Substitutions in a nanobody against a calcium-binding protein

The target is a calcium-binding protein from a Chloroflexota bacterium, or possibly one domain of it.

Target sequence: MDETRLKSLLGEAIAHCYDEEDEFWAIFSALVGRVSYPLQVRIEGEEAILVGMDGAASAPEVGVMARVQRGTEEVVVLLDNVEVVTGDPGSLAWLEVYRYWRGGGR

Starting nanobody, numbered sequentially rather than by an antibody scheme: QVQLVESGGGLVRPGGSLRLSCAASGSIVSFFFMGWYRQAPGKQRELVARISESGRAKYADSVKGRFTISRDNAKNAVYLQMNSLKPEDTAVYYCNAKELDPDFTSYWGQGTQVTVSS

Computed backbone of the complex, before any changes:
């Protein structure tokens, strides 16, 4: 996705935010509501299923925490460490917006 | 259709206290954040305090230790206890509420005046 499209989506998500903490929760809200779970992902090279995000475990100082099914168990991992294998374009776009914002893109 | 109604503003002497209240009415809506912002003449609106649904609070540095935010989820209400008020706390105080929906929908009250003066 080009940088112009990234900035447009990011701008939509954070249009009414007053600070970086607001921005974090606005983007978290978009990840919860606009990503079409489940998605096939990898964690440290092992296949797993992204099933959602964990609001209780997520915080601005930590990052977004993802709910991932690995075999028969569900674990909570840092979204930064989740590699998406397949997903619809809309879901991939929002995950890319988060990484862009998380990496300092503004 | 959500409406936020503030109350509890007024005139108070330095060192005094006020308690601001804000209640939401309209459609049944669950808010993730509720909070208070303020704007003094000639200044930008600034965050005073914000509290999440789970009760995690954030305060502006200028009010830490003097102000306490709380909420009542059943009433969709948020409160700001303001102690040890100073003249620099004089401002219009605005209630804000945010939904945790895909659009991160935000609502604002009309504001209530707080004046701290001798």
């Amino acid at each position: 996705m080009d940088e112009t499209r990234l900035k447009s989506l990011l701008g939509e998500a954070i249009a009414h935010c007053y600070d970086e903490e607001d921005e974090f929760w606005a983007i978290f809200s978009a990840l919860v509501g606009r990503v079409s779970y489940p998605l096939q992902v990898r964690i440290e090279g092992e296949e797993a299923i992204l099933v959602g995000m964990d609001g209780a475990a997520s915080a601005p100082e930590v990052g977004v925490m993802a709910r991932v099914q690995r075999g028969t168990e569900e674990v909570v991992v840092l979204l930064d460490n989740v590699e998406v294998v397949t997903g619809d374009p809309g879901s991939l776009a929002w995950l890319e917006v988060y990484r862009y914002w998380r990496g300092g893109g503004r | 259709q959500v409406q936020l109604v503030e109350s509890g503003g007024g005139l108070v002497r330095p060192g005094g206290s006020l308690r601001l209240s804000c209640a939401a009415s309209g459609s049944i809506v669950s808010f993730f954040f509720m909070g208070w912002y303020r704007q003094a003449p000639g200044k930008q609106r600034e965050l005073v305090a914000r509290i999440s649904e789970s009760g995690r609070a954030k305060y502006a540095d200028s009010v830490k230790g003097r102000f306490t935010i709380s909420r009542d989820n059943a009433k969709n209400a948020v409160y700001l206890q303001m102690n040890s008020l100073k003249p620099e706390d004089t401002a219009v105080y605005y209630c804000n509420a945010k939904e945790l929906d895909p659009d991160f929908t935000s609502y604002w009250g009309q504001g209530t005046q707080v004046t701290v003066s001798s």

All structures and binding changes here are computed predictions, not laboratory measurements.

Q: What does D103Y, in the binder's CDR3, do to binding?

A: Nothing notable; predicted binding holds steady. An acidic side chain becomes a large aromatic one, but neither the starting design nor the mutant has a reliable pose on the target, so there are no contacts to compare. The starting design remains the incumbent, the best design so far.

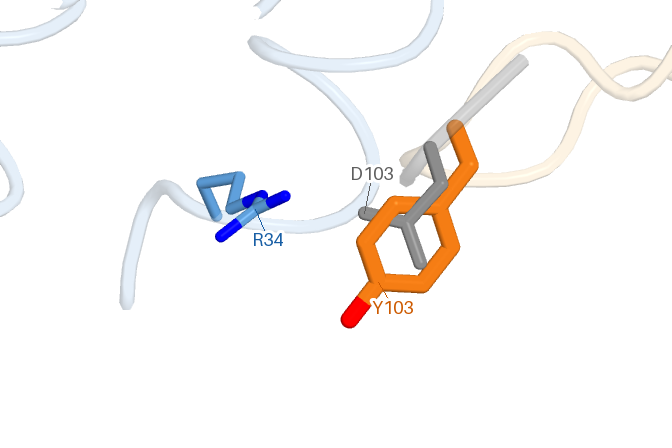
D103Y near target R34, with the old side chain gray, the new one orange and target residues blue. The close-ups each come from a single predicted structure, whose polar contacts are dashed; the description keeps to bonds found in a majority of the models.

Q: What happens to affinity when P102V is introduced into CDR3?

A: Predicted affinity stays about level. Valine frees the backbone from proline's ring while staying hydrophobic, yet the binder's placement is still uncertain. P102 is kept.

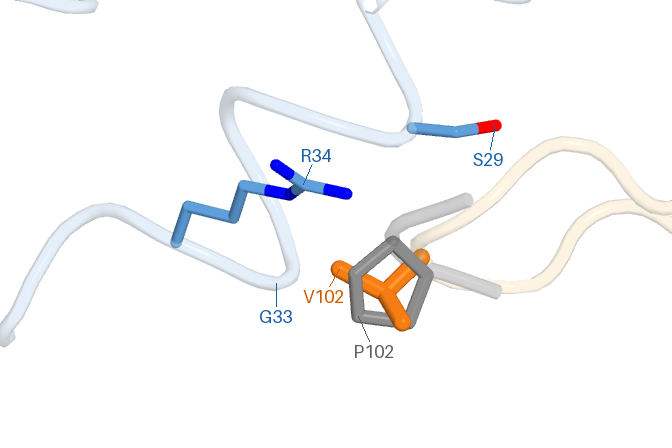
P102V with target S29, G33 and R34.

Q: Is F32N, in CDR1, an upgrade over the incumbent?

A: No, it is a predicted downgrade. A small polar amide replaces an aromatic ring, which may remove useful hydrophobic surface, though neither design docks reliably enough to confirm that. F32 stays.

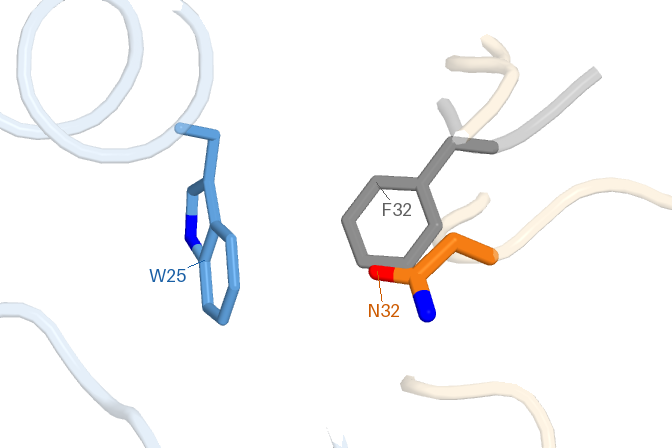
F32N with target W25.

Q: Is L100P+D103I, both in CDR3, likely to strengthen binding?

A: No, it is predicted to weaken it. Proline restricts the loop's backbone and isoleucine removes a negative charge. With no settled pose and two simultaneous substitutions, the cause cannot be assigned. Both are dropped.

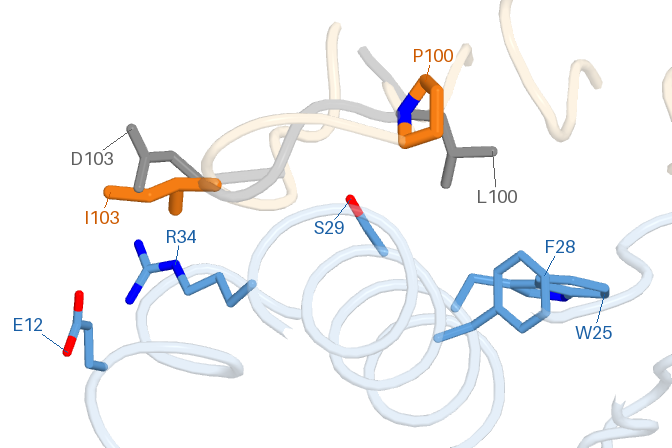
L100P+D103I with target E12, W25, F28, S29 and R34.

Q: Is the CDR2 mutant R50V a gain or a loss for binding?

A: A loss, by the prediction. A long, positively charged side chain becomes short and nonpolar. The target is rich in acidic residues, so losing the charge could matter, but there is no dependable pose to show it. R50 is retained.

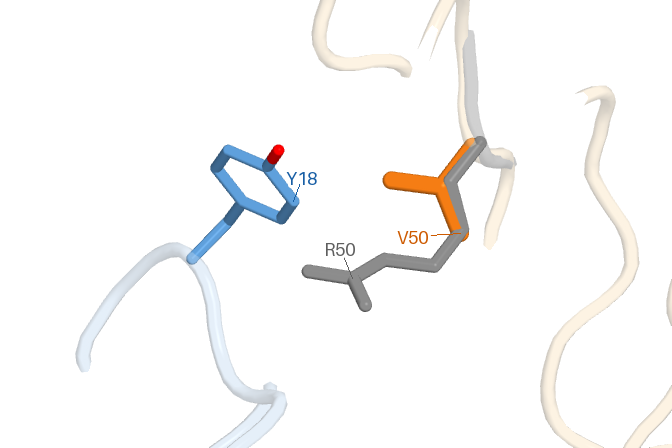
R50V near target Y18, with the old binder laid onto the new pose.

Q: Does K58L, also in CDR2, damage binding to the target?

A: It does; modelled binding suffers. Again a positive charge gives way to a hydrophobic group, and again the docking is too uncertain to identify a lost partner. The starting design is still the incumbent.

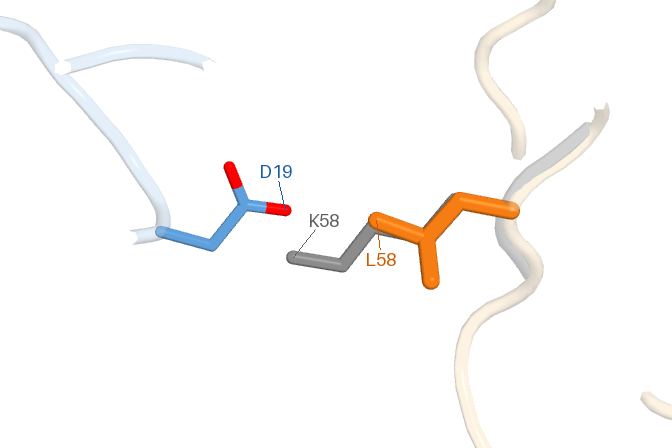
K58L near target D19, with the old binder laid onto the new pose.

Q: What does F104Y, in CDR3, do to binding?

A: It greatly strengthens predicted binding. Where the F104 design had no reliable pose, Y104 rests against target C17, D22, W25 and A26 and forms a hydrogen bond with D22. Tyrosine differs from phenylalanine only by a hydroxyl, a good partner for an aspartate. The likely explanation is that the ring covers nonpolar surface while the hydroxyl fixes its position. This mutant becomes the incumbent.

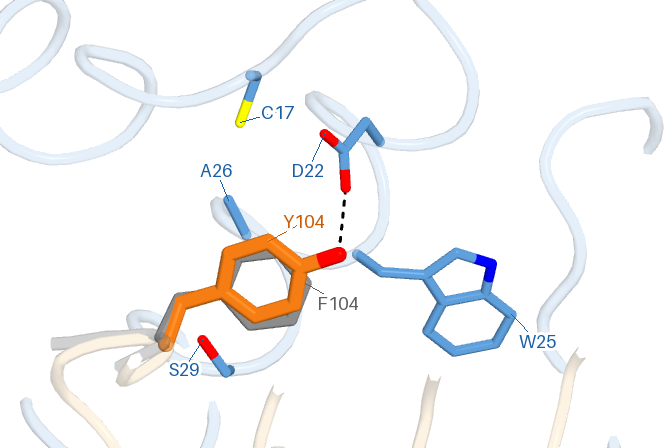
F104Y with target C17, D22, W25, A26 and S29.

Q: What happens to affinity when F32Y+Y104F is introduced into CDR1 and CDR3?

A: Predicted affinity falls sharply. Binder position 32 touches target W25 with either ring. F104 still meets W25 and A26, but loses C17 and D22, including the hydrogen bond. Binder L100 also leaves W25, while binder R50 gains contact with target E21 and a salt bridge to D22.

Undoing the previous gain is the natural suspect, although a contribution from F32Y cannot be excluded. The incumbent keeps F32 and Y104.

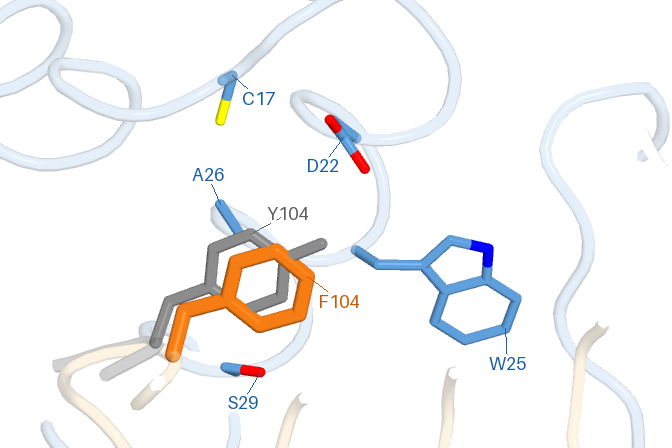
Y104F with target C17, D22, W25, A26 and S29.

Q: Is A57I, in CDR2, an upgrade over the incumbent?

A: Yes, it is a predicted upgrade. Neither alanine nor isoleucine here makes lasting contact with the target, but the neighboring binder residue R56 gains a salt bridge to target E21. The bulkier, branched side chain may act indirectly, settling the loop so that the arginine reaches its partner. A57I joins F104Y in the incumbent.

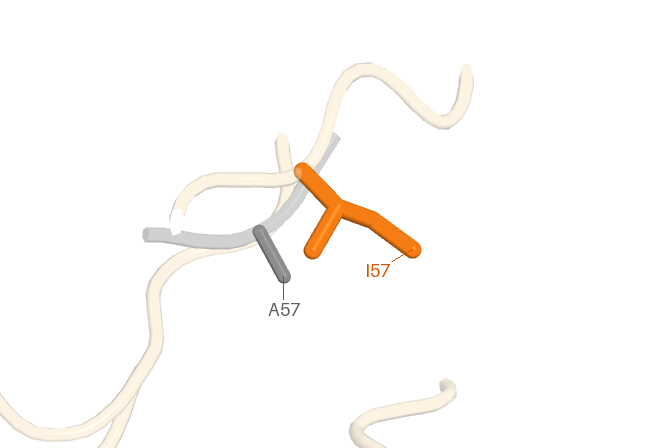
A57I, with no target residue close enough to be drawn.

Q: Is L100A+Y104F, both in CDR3, likely to strengthen binding?

A: No, it is predicted to weaken it severely. In the incumbent, L100 lies against target W25 and F28, and Y104 holds its site around D22. The mutant has no reliable pose at all. Trimming the leucine and removing the hydroxyl plausibly undermines both holds on the target helix, but their separate costs are unknown. Neither substitution is kept.

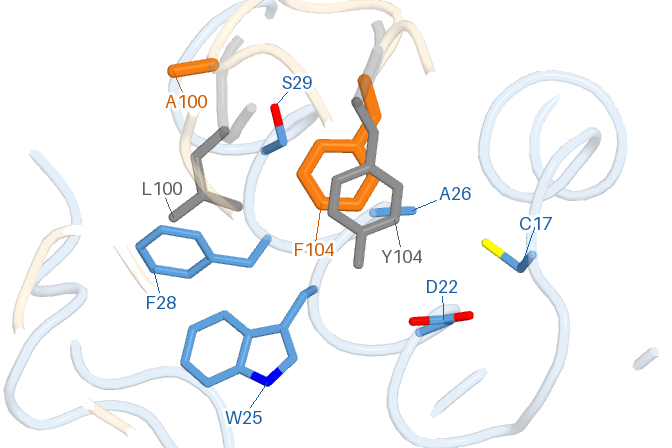
L100A+Y104F with target C17, D22, W25, A26, F28 and S29.

Q: Is the CDR1 mutant F33V a gain or a loss for binding?

A: In the model, a loss. Binder F33 leans against target E21 and W25, whereas V33 makes no persistent contact. Both are hydrophobic, so reach and shape seem to be what count: valine is probably too short to meet the tryptophan. F33 stays.

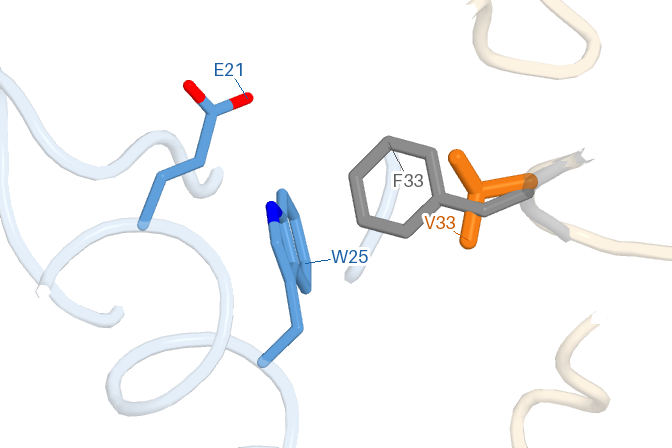
F33V with target E21 and W25.

Q: Does S54G+E99R, in CDR2 and CDR3, damage binding to the target?

A: It does not; predicted binding improves. Neither position touches the target consistently before or after, so contacts do not explain the gain. Glycine may let CDR2 turn more easily, and exchanging glutamate for arginine may suit an acidic target at longer range. Neither idea is tested alone, so the credit belongs to the pair. Both enter the incumbent, alongside A57I and F104Y.

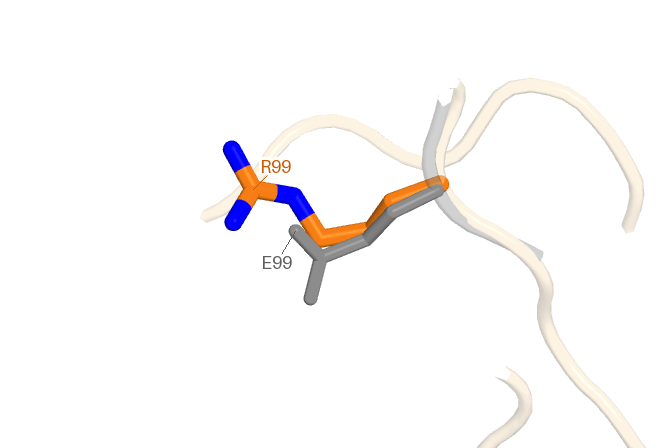
E99R, with no target residue close enough to be drawn.

Q: What does S52V+L100I, in CDR2 and CDR3, do to binding?

A: It greatly weakens predicted binding, and the pose shifts. Binder S52 had no stable contact, and V52 only grazes target W25. L100 sat against W25, whereas I100 meets target F28 and S29, with a backbone hydrogen bond to S29.

Elsewhere, binder R50 trades its salt bridge with target D19 for one with E61, and binder R56 loses its bridge to E21. Framework residue Y37 leaves target Y18 and hydrogen-bonds to D19, while binder F32 reaches target G55. The new contacts apparently fail to repay the lost ones, and this mutant alone cannot show which substitution is responsible. The incumbent stands.

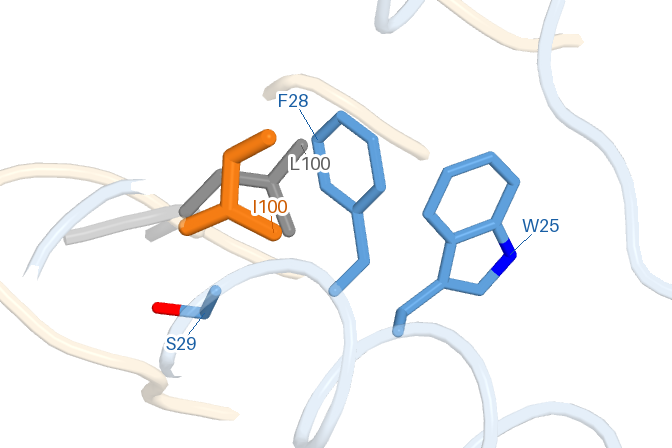
L100I with target W25, F28 and S29.

Q: What happens to affinity when F33V+P102R is introduced into CDR1 and CDR3?

A: Predicted affinity falls. V33 again gives up the contacts with target E21 and W25. R102 still touches target G33, but loses the backbone hydrogen bond that P102 made to target R34 and brings its own positive charge close to that arginine. Binder Y104 also loses target C17.

The like charges look unfavorable, but F33V was already costly alone, so the share due to P102R is uncertain. Both are discarded.

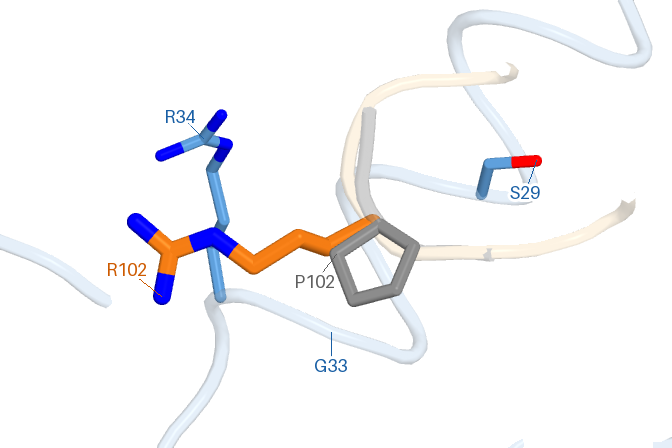
P102R with target S29, G33 and R34.

Q: Is K58H, in CDR2, an upgrade over the incumbent?

A: No, the prediction is a downgrade. Binder K58 lies against target D19 and forms a salt bridge with it, while H58 merely brushes E21. Histidine is shorter and mostly uncharged at neutral pH. Together with the earlier leucine result, this suggests that the position needs a long, positive side chain. K58 is kept.

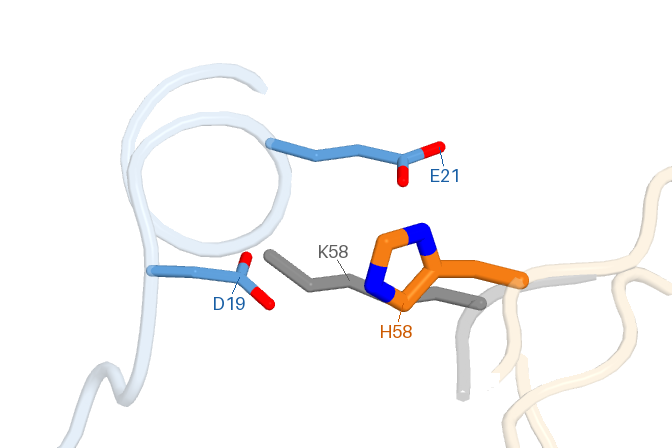
K58H with target D19 and E21.

Q: Is L100I alone, in CDR3, likely to strengthen binding?

A: No, it is predicted to weaken it greatly. I100 keeps the contact with target W25 and adds F28 and a backbone hydrogen bond to S29. Binder Y104 also gains contact and a backbone hydrogen bond with S29, but loses C17. Binder P102 loses both its contact with target G33 and its backbone hydrogen bond to R34.

Isoleucine is the same size as leucine but branches next to the backbone, which may reshape CDR3 and pull its tip off the target. This substitution suffices for a large predicted loss without S52V, and it shows that added local contacts can come with a poorer interface overall. L100 stays.

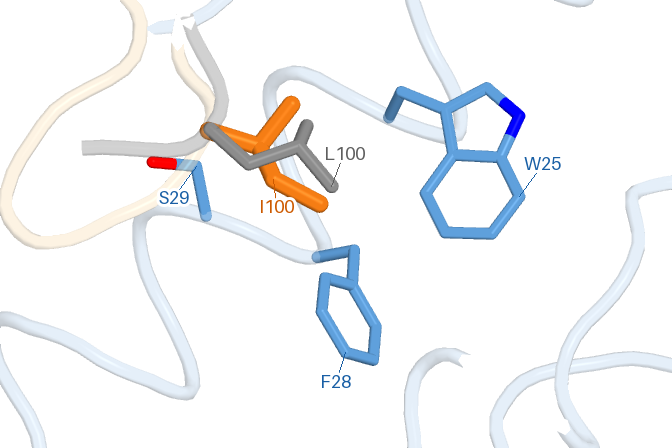
L100I with target W25, F28 and S29.

The best design overall carries S54G+A57I+E99R+F104Y. Its predicted binding is far better than that of the start, and its modelled interface is moderately confident.

Final sequence: QVQLVESGGGLVRPGGSLRLSCAASGSIVSFFFMGWYRQAPGKQRELVARISEGGRIKYADSVKGRFTISRDNAKNAVYLQMNSLKPEDTAVYYCNAKRLDPDYTSYWGQGTQVTVSS

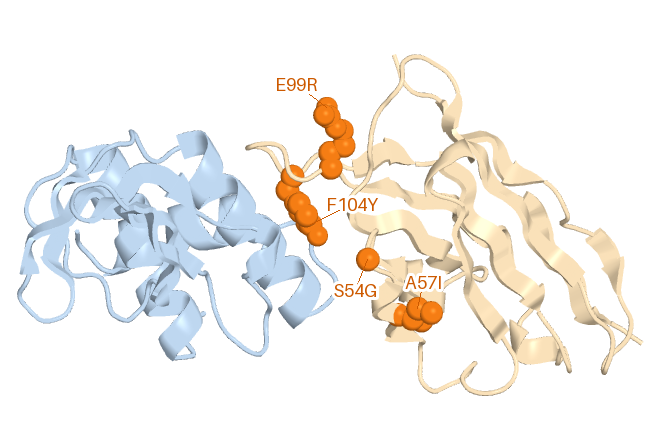
The final complex, with the target pale blue, the binder pale orange and side chains that differ from the start shown as orange spheres.

The predictions favor a binder that surrounds target W25 with well-fitted hydrophobic side chains: F32 and F33 from CDR1, and L100 and Y104 from CDR3. Tyrosine at 104 brings the clearest gain, apparently because it combines ring contact with a hydrogen bond to target D22. Position 33 seems to need a large ring, and position 100 prefers leucine even to isoleucine.

Beside this patch, the predictions favor long, positive side chains facing the target's acids. Binder R50 pairs with D19 and E21, R56 with E21 and E61, K58 with D19, and K98 with D22. The charge pattern reverses at target R34, which forms a salt bridge with binder D103 and a backbone hydrogen bond with P102. Framework Y37 adds contact with target Y18. Of these, binder R56, K98 and Y37 are never varied, so their value is inferred from the model's contacts alone. Away from direct contact, I57 and the G54 and R99 pair also help.

The predictions argue against shrinking the rings at binder positions 32 and 33, removing the hydroxyl at 104, replacing L100, or neutralizing R50 or K58. With less certainty, they also discourage placing a positive charge beside target R34.